The starting minibinder sits with its third and fourth helices against a largely helical face of the target, an ABM domain-containing protein.

Target sequence: MVPEFYWGKKKATSHAAVTAITFKRSEQIELALVIYYITNTAMNVKLLAFLHCNTDAEDTFELELKKLVEASAAEEGCLHYELYQYENERCHYVIIEQWKDEAALQHHHETVHYKNFGRVAPVLLTKPVEVKVLTRLA

Starting binder: MKELKREFLELLKKYKDKDGLKELVDDAEESFEENGDISAAQLLEIFSAISALKDSADPEEVKKLRRELLELYKKEDYDKMFEKVYEFVKKNQ

Structure prediction before any mutation:
Amino acid sequence: MVPEFYWGKKKATSHAAVTAITFKRSEQIELALVIYYITNTAMNVKLLAFLHCNTDAEDTFELELKKLVEASAAEEGCLHYELYQYENERCHYVIIEQWKDEAALQHHHETVHYKNFGRVAPVLLTKPVEVKVLTRLA
Amino acid sequence: MKELKREFLELLKKYKDKDGLKELVDDAEESFEENGDISAAQLLEIFSAISALKDSADPEEVKKLRRELLELYKKEDYDKMFEKVYEFVKKNQ
Repeated sequence: MVPEFYWGKKKATSHAAVTAITFKRSEQIELALVIYYITNTAMNVKLLAFLHCNTDAEDTFELELKKLVEASAAEEGCLHYELYQYENERCHYVIIEQWKDEAALQHHHETVHYKNFGRVAPVLLTKPVEVKVLTRLA
Repeated sequence: MKELKREFLELLKKYKDKDGLKELVDDAEESFEENGDISAAQLLEIFSAISALKDSADPEEVKKLRRELLELYKKEDYDKMFEKVYEFVKKNQ
């Protein structure tokens, strides 16, 4: 299995950008295209990032995580960015993230604070960060 | 200390075509050209990448050095971090 890396790996592919076409407003067909475009754009992105650090890295990891959280929560497109540790399980963390849209998440990946965390993370973590993108059901 | 860092970058050039390390080495060279230095985060990244190569160093040596580097990182003793990473890369080339 190819592990999914949240930090420092891939640029987002821009397949969604292919559909970002400038519209003329005038006709019934054009209206249908606008409705389709609106219904398929601008959705909040909700995700969980699961992190597990080396036991000897716990102090450093929490310091770096707090820097990441403070800077990420201050980003304009960030709706939620909260760090939790498992109760009674040291070195296990989850970040609960919510972004205004896909573009805001992409901007987050380009920030200095994101990239800095990505540089130190491999020495702090026992395994790659696991990211789960969520679909709201209720 | 700049001369040692230039020497370190020359050593790293042999890793440019190994296991996807080219970008990491290129970034370090760029940082040195622009700032005269290699950041502590880059030093940790280099250590991590080289320690992960398939013919890697002694696992116990890696574990011990990781602990030492993290302590130095927390204390912001970046010169000592550089010395230890340089010695590690030199030993394991």

All structures and binding effects here are computed, not measured.

The binder's Leu44, Phe47 and Leu70 cover a hydrophobic patch formed by target Val120, Val123 and Leu124. Around it, binder Glu45, Arg66 and Lys74 make salt bridges, and Tyr73 makes a hydrogen bond. Each variant is built on the baseline, the best design so far, and compared with it.

## Lys74Val

Binder Lys74, on helix 4, pairs with target Asp59 and rests against Leu63. The binder bearing Lys74Val is predicted to stick worse than the baseline. No reliable pose emerges, but valine is short and uncharged, so losing the salt bridge is a plausible cause. Lysine stays.

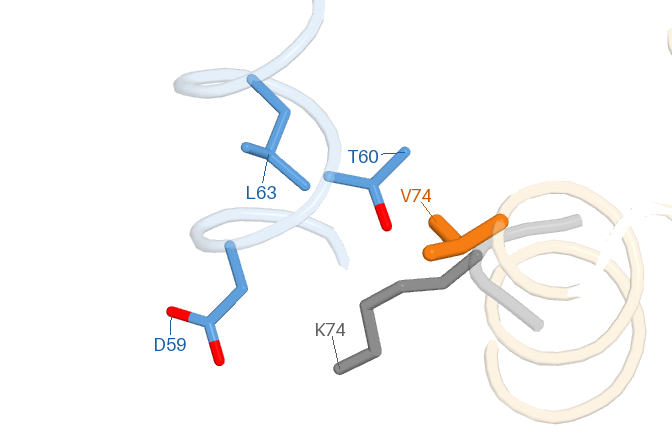
Lys74Val near target Asp59, Thr60 and Leu63, with the old side chain gray, the new one orange and target residues blue. Dashes in these pictures mark polar contacts in a single prediction; the discussion ignores those that don't recur across predictions.

## Ala57Ile

The binder's Ala57 lies in a loop with no stable target contact. Taken on its own, Ala57Ile appears binding-neutral in the prediction. Isoleucine finds no partner on the target either, which probably explains the indifference, and the swap is not kept.

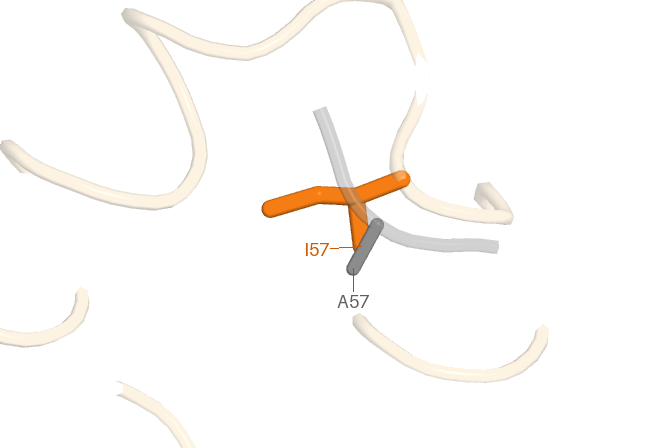
Ala57Ile, with no target residue near enough to draw.

## Leu44Ile/Glu45Asp

On helix 3, binder Leu44 touches target Val120 and Val123, while Glu45 lies along target Arg119 and pairs with its charge. With Leu44Ile/Glu45Asp, predicted binding deteriorates sharply, and the baseline stands. The binder cannot be placed with confidence. Isoleucine branches nearer the backbone and aspartate has less reach, so either could spoil the fit.

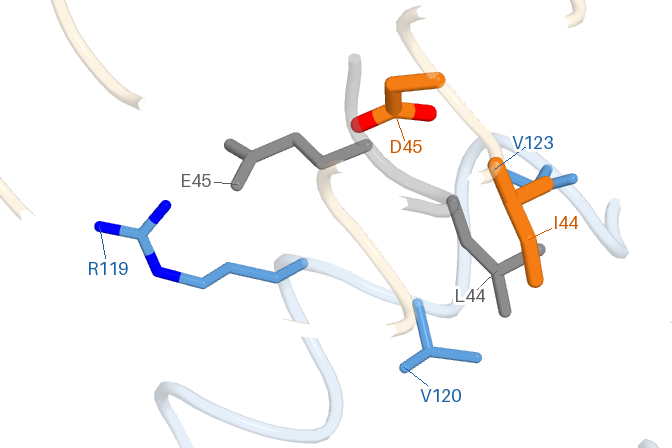
Leu44Ile/Glu45Asp beside target Arg119, Val120 and Val123.

## Leu44Trp

This swap changes only binder Leu44, over target Val120 and Val123. One would expect the Leu44Trp variant to bind far more weakly than the baseline. There is no dependable pose to inspect, though the indole is probably too bulky for a space that suits leucine, which stays.

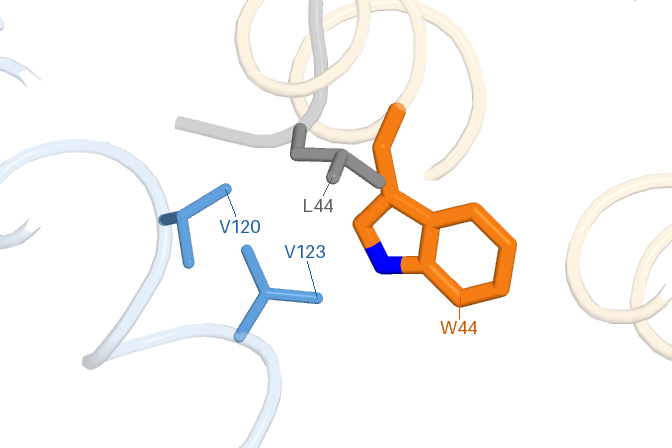
Leu44Trp with target Val120 and Val123.

## Leu70His

Binder Leu70, on helix 4, nestles against target Ala57 and Leu124. Basically, Leu70His pushes predicted binding steeply downward, and it is dropped. The pose is uncertain, but a polar ring would likely be costly to bury among these nonpolar side chains.

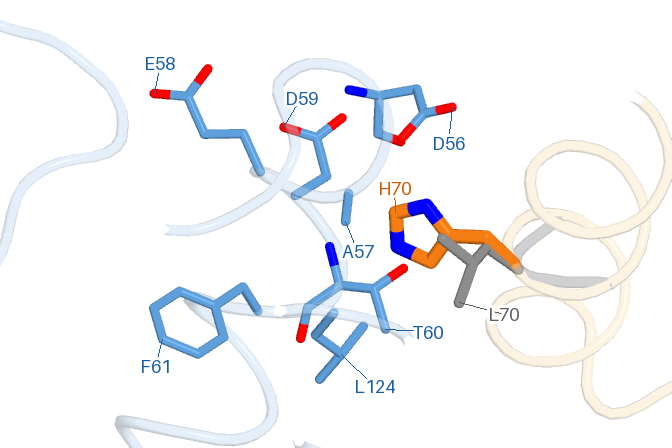
Leu70His laid onto the earlier pose, with target Asp56, Ala57, Glu58, Asp59, Thr60, Phe61 and Leu124.

## Arg66Ser

Binder Arg66, also on helix 4, forms a salt bridge with target Asp56 and leans on Val123. The binder bearing Arg66Ser is predicted to stick far worse than the baseline. Its placement is unresolved, though serine presumably lacks both the charge and the length for those contacts. Arginine remains.

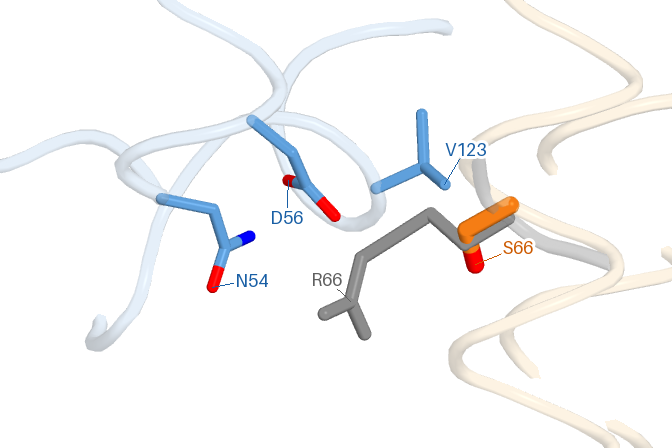
Arg66Ser laid onto the earlier pose, with target Asn54, Asp56 and Val123.

## Ala41Arg

Binder Ala41, on helix 3, touches target Arg119. By itself, Ala41Arg appears to leave computed binding about level. The arginine pairs with target Glu64 and contacts Asn116, Arg119 and Val120, but comes close to the target's positive Lys67. Binder Arg66 gains a hydrogen bond to the backbone of target Val123, while binder Leu44, Arg66 and Leu70 each lose packing on the hydrophobic patch. Gains and losses may cancel, and the baseline is unchanged.

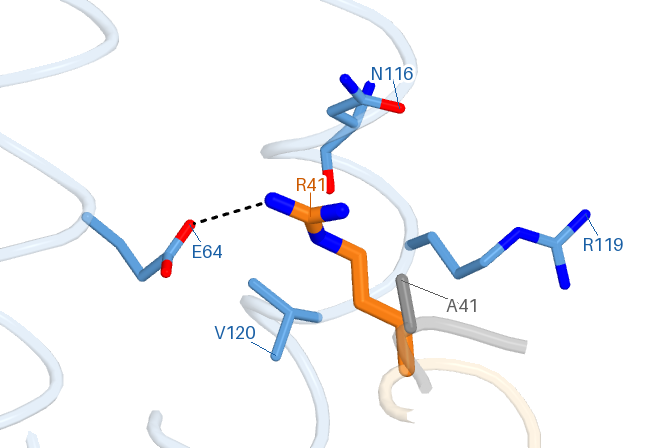
Ala41Arg among target Glu64, Asn116, Arg119 and Val120.

## Ala41Pro

Here proline replaces the same binder alanine beside target Arg119. Predicted binding improves greatly, and Ala41Pro joins the baseline. The ring fits against target Asn116, Arg119 and Val120, and binder Arg66 again gains its hydrogen bond to the Val123 backbone, now with no packing lost. Proline probably adds compact surface without disturbing its neighbors. It often disrupts helices, but tends to be tolerated near their start, as may be the case here.

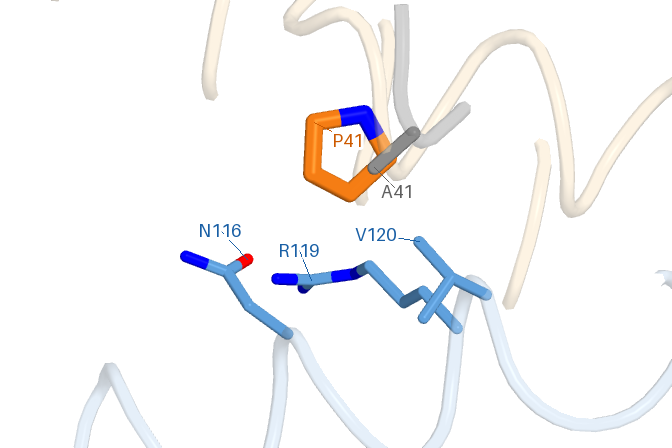
Ala41Pro with target Asn116, Arg119 and Val120.

## Glu45Lys

This swap reverses the charge of binder Glu45, the partner of target Arg119. One would expect the Glu45Lys variant to bind more weakly than the baseline, so glutamate stays. Lysine hydrogen-bonds to the Arg119 backbone and touches target Val123, but the salt bridge goes, along with some packing by binder Pro41, Gln42 and Leu44. The new contacts apparently cannot repay those losses.

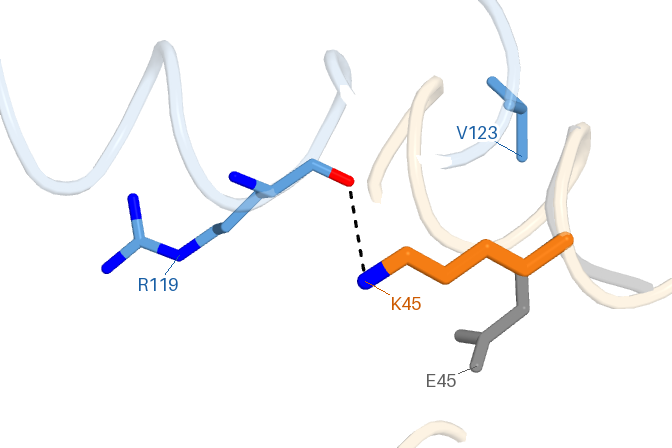
Glu45Lys with target Arg119 and Val123, the old binder laid onto the new pose.

## Tyr73Asn

Binder Tyr73, on helix 4, lies across target Thr60 and Glu64 and hydrogen-bonds to the latter. In short, Tyr73Asn drives modelled binding far down and is discarded. No trustworthy pose results, but asparagine is likely too small to replace the ring or reach the glutamate.

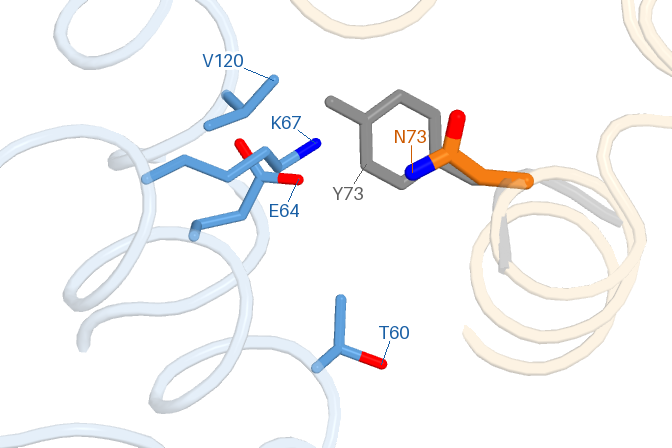
Tyr73Asn laid onto the earlier pose, with target Thr60, Glu64, Lys67 and Val120.

## Lys13Arg

Binder Lys13 sits on helix 1 and has no persistent contact with the target. The binder bearing Lys13Arg is predicted to stick better, and it becomes the baseline. Arginine does not engage the target either, so the contacts leave this gain unexplained.

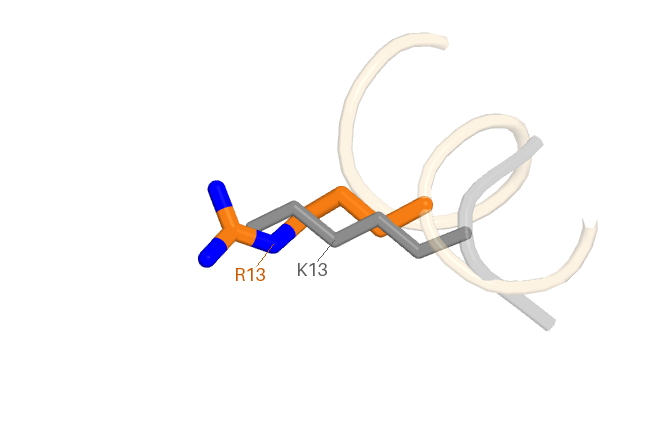
Lys13Arg, with no target residue close enough to show.

## Lys74Arg

In the current baseline, binder Lys74 pairs with target Asp59 and touches Thr60. Taken alone, Lys74Arg appears to strongly disfavor binding in the model, and it is not kept. Arginine still touches Thr60 but loses the salt bridge. Binder Arg66 and Leu70 settle against target Val123, though Arg66 gives up its backbone hydrogen bond there. Together with the valine result, this suggests that lysine's geometry matters as well as its charge.

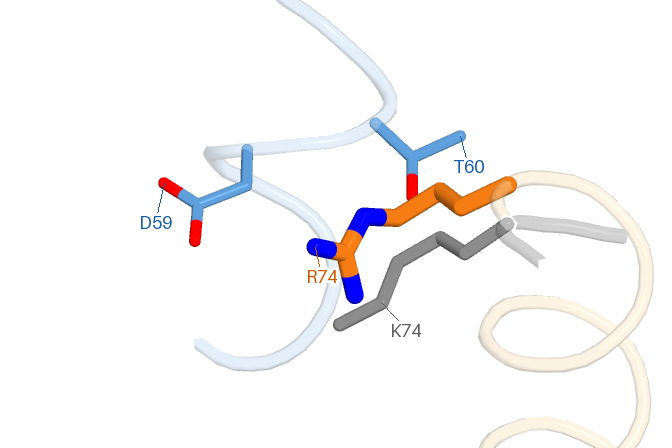
Lys74Arg beside target Asp59 and Thr60.

## Gln42Trp/Arg66Lys

Binder Gln42, on helix 3, rests on target Arg119, while binder Arg66 touches target Asn54, pairs with Asp56 and hydrogen-bonds to the Val123 backbone. With Gln42Trp/Arg66Lys, computed binding falls far below the baseline, and neither swap is retained. Tryptophan still meets Arg119, and lysine keeps the hydrogen bond and joins binder Leu70 against Val123. Losing the Asn54 and Asp56 contacts is a likely cost, but tryptophan's bulk could also contribute.

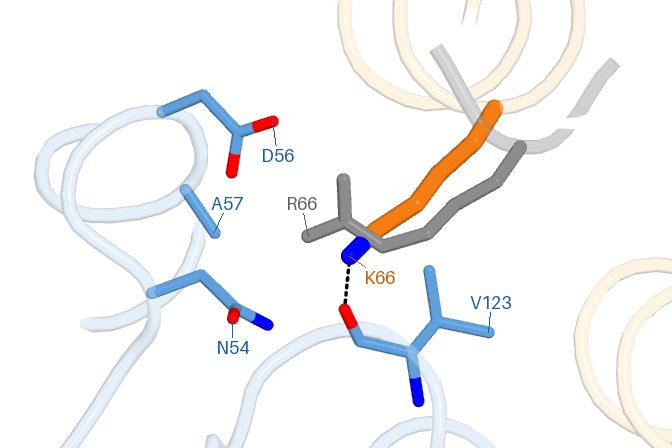
The Arg66Lys swap with target Asn54, Asp56, Ala57 and Val123.

## Gln42Asp

Aspartate now replaces binder Gln42 against target Arg119. One would expect the Gln42Asp variant to bind much more weakly than the baseline, and it is set aside. A salt bridge to Arg119 does form, but binder Pro41, Leu44 and Glu45 lose their packing on target Asn116, Val120 and Arg119, respectively. The new pairing may pull helix 3 out of its close fit.

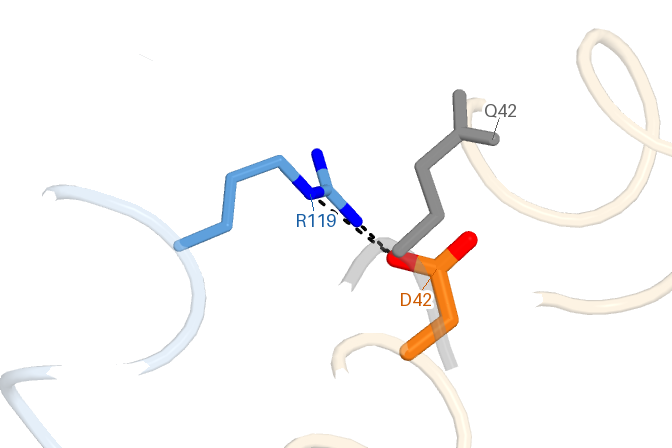
Gln42Asp next to target Arg119.

## Gln42His/Leu70Val

Binder Gln42 contacts target Arg119, and binder Leu70 by now only grazes target Asp56, Ala57, Thr60 and Leu124. Essentially, Gln42His/Leu70Val pushes predicted binding upward, and both swaps enter the baseline. Histidine keeps the Arg119 contact, valine sits against target Val123 and Leu124, and binder Arg66 adds packing on Val123. A snugger fit on the hydrophobic patch is a reasonable explanation, although neither swap can be credited separately.

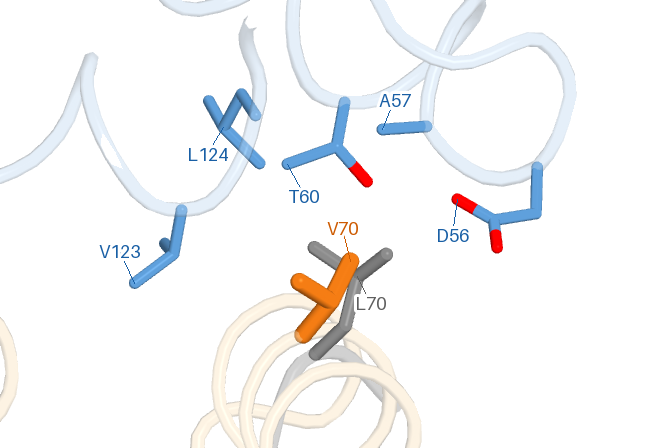
The Leu70Val swap with target Asp56, Ala57, Thr60, Val123 and Leu124.

## Glu45His/Arg66Met

Binder Glu45 pairs with target Arg119, and binder Arg66 holds target Asp56 and Val123. The binder bearing Glu45His/Arg66Met is predicted to stick far worse, so the baseline stands. No convincing pose is found. Removing both charged partners probably explains the drop, though their shares cannot be separated.

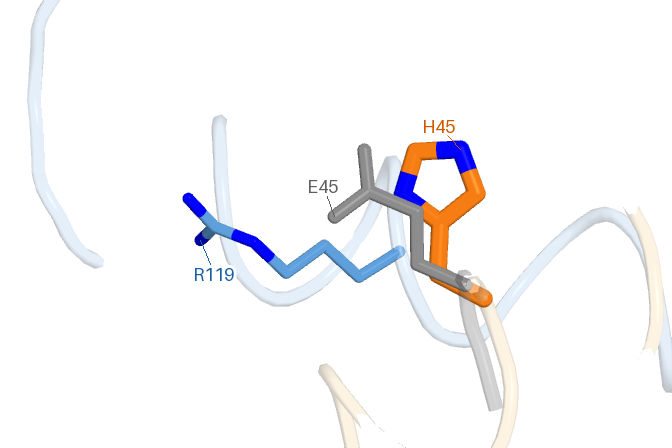
The Glu45His swap beside target Arg119.

## The final design and what the target wants

The best design carries Lys13Arg/Ala41Pro/Gln42His/Leu70Val. Its interface is modelled with confidence, and it is predicted to bind far better than the start.

Final binder: MKELKREFLELLRKYKDKDGLKELVDDAEESFEENGDISAPHLLEIFSAISALKDSADPEEVKKLRRELVELYKKEDYDKMFEKVYEFVKKNQ

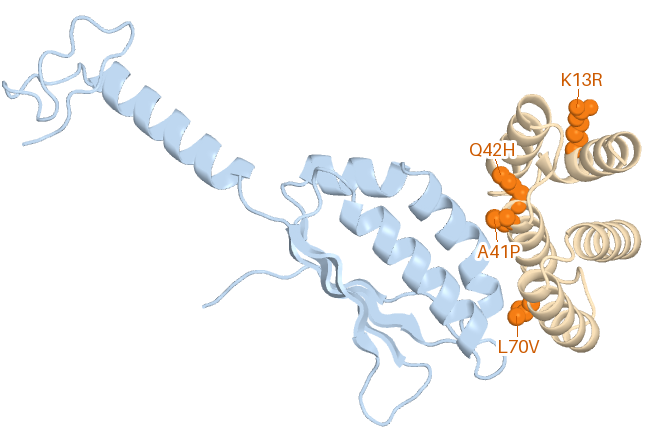
The whole final complex, with the target pale blue, the binder pale orange and side chains that differ from the start as orange spheres.

The predictions favor a close-fitting nonpolar center over target Val120, Val123 and Leu124, supplied by binder Pro41, Leu44, Phe47 and Val70. Proline at 41 is the strongest individual gain. Valine at 70 is supported only alongside histidine at 42, and Arg13 helps for no visible reason.

Around that center, they favor binder Glu45 facing target Arg119, binder Arg66 and Arg67 facing target Asp56, and binder Lys74 facing target Asp59. The ring of binder Tyr73 spans target Thr60, Glu64 and Val120, with a hydrogen bond to Glu64.

They disfavor great bulk at binder position 44, a polar ring at 70, a short polar residue at 73, aspartate at 42 and the loss of established salt bridges. Even conservative swaps can be costly on this surface, and new charge pairs bring no predicted benefit where neighboring packing is lost.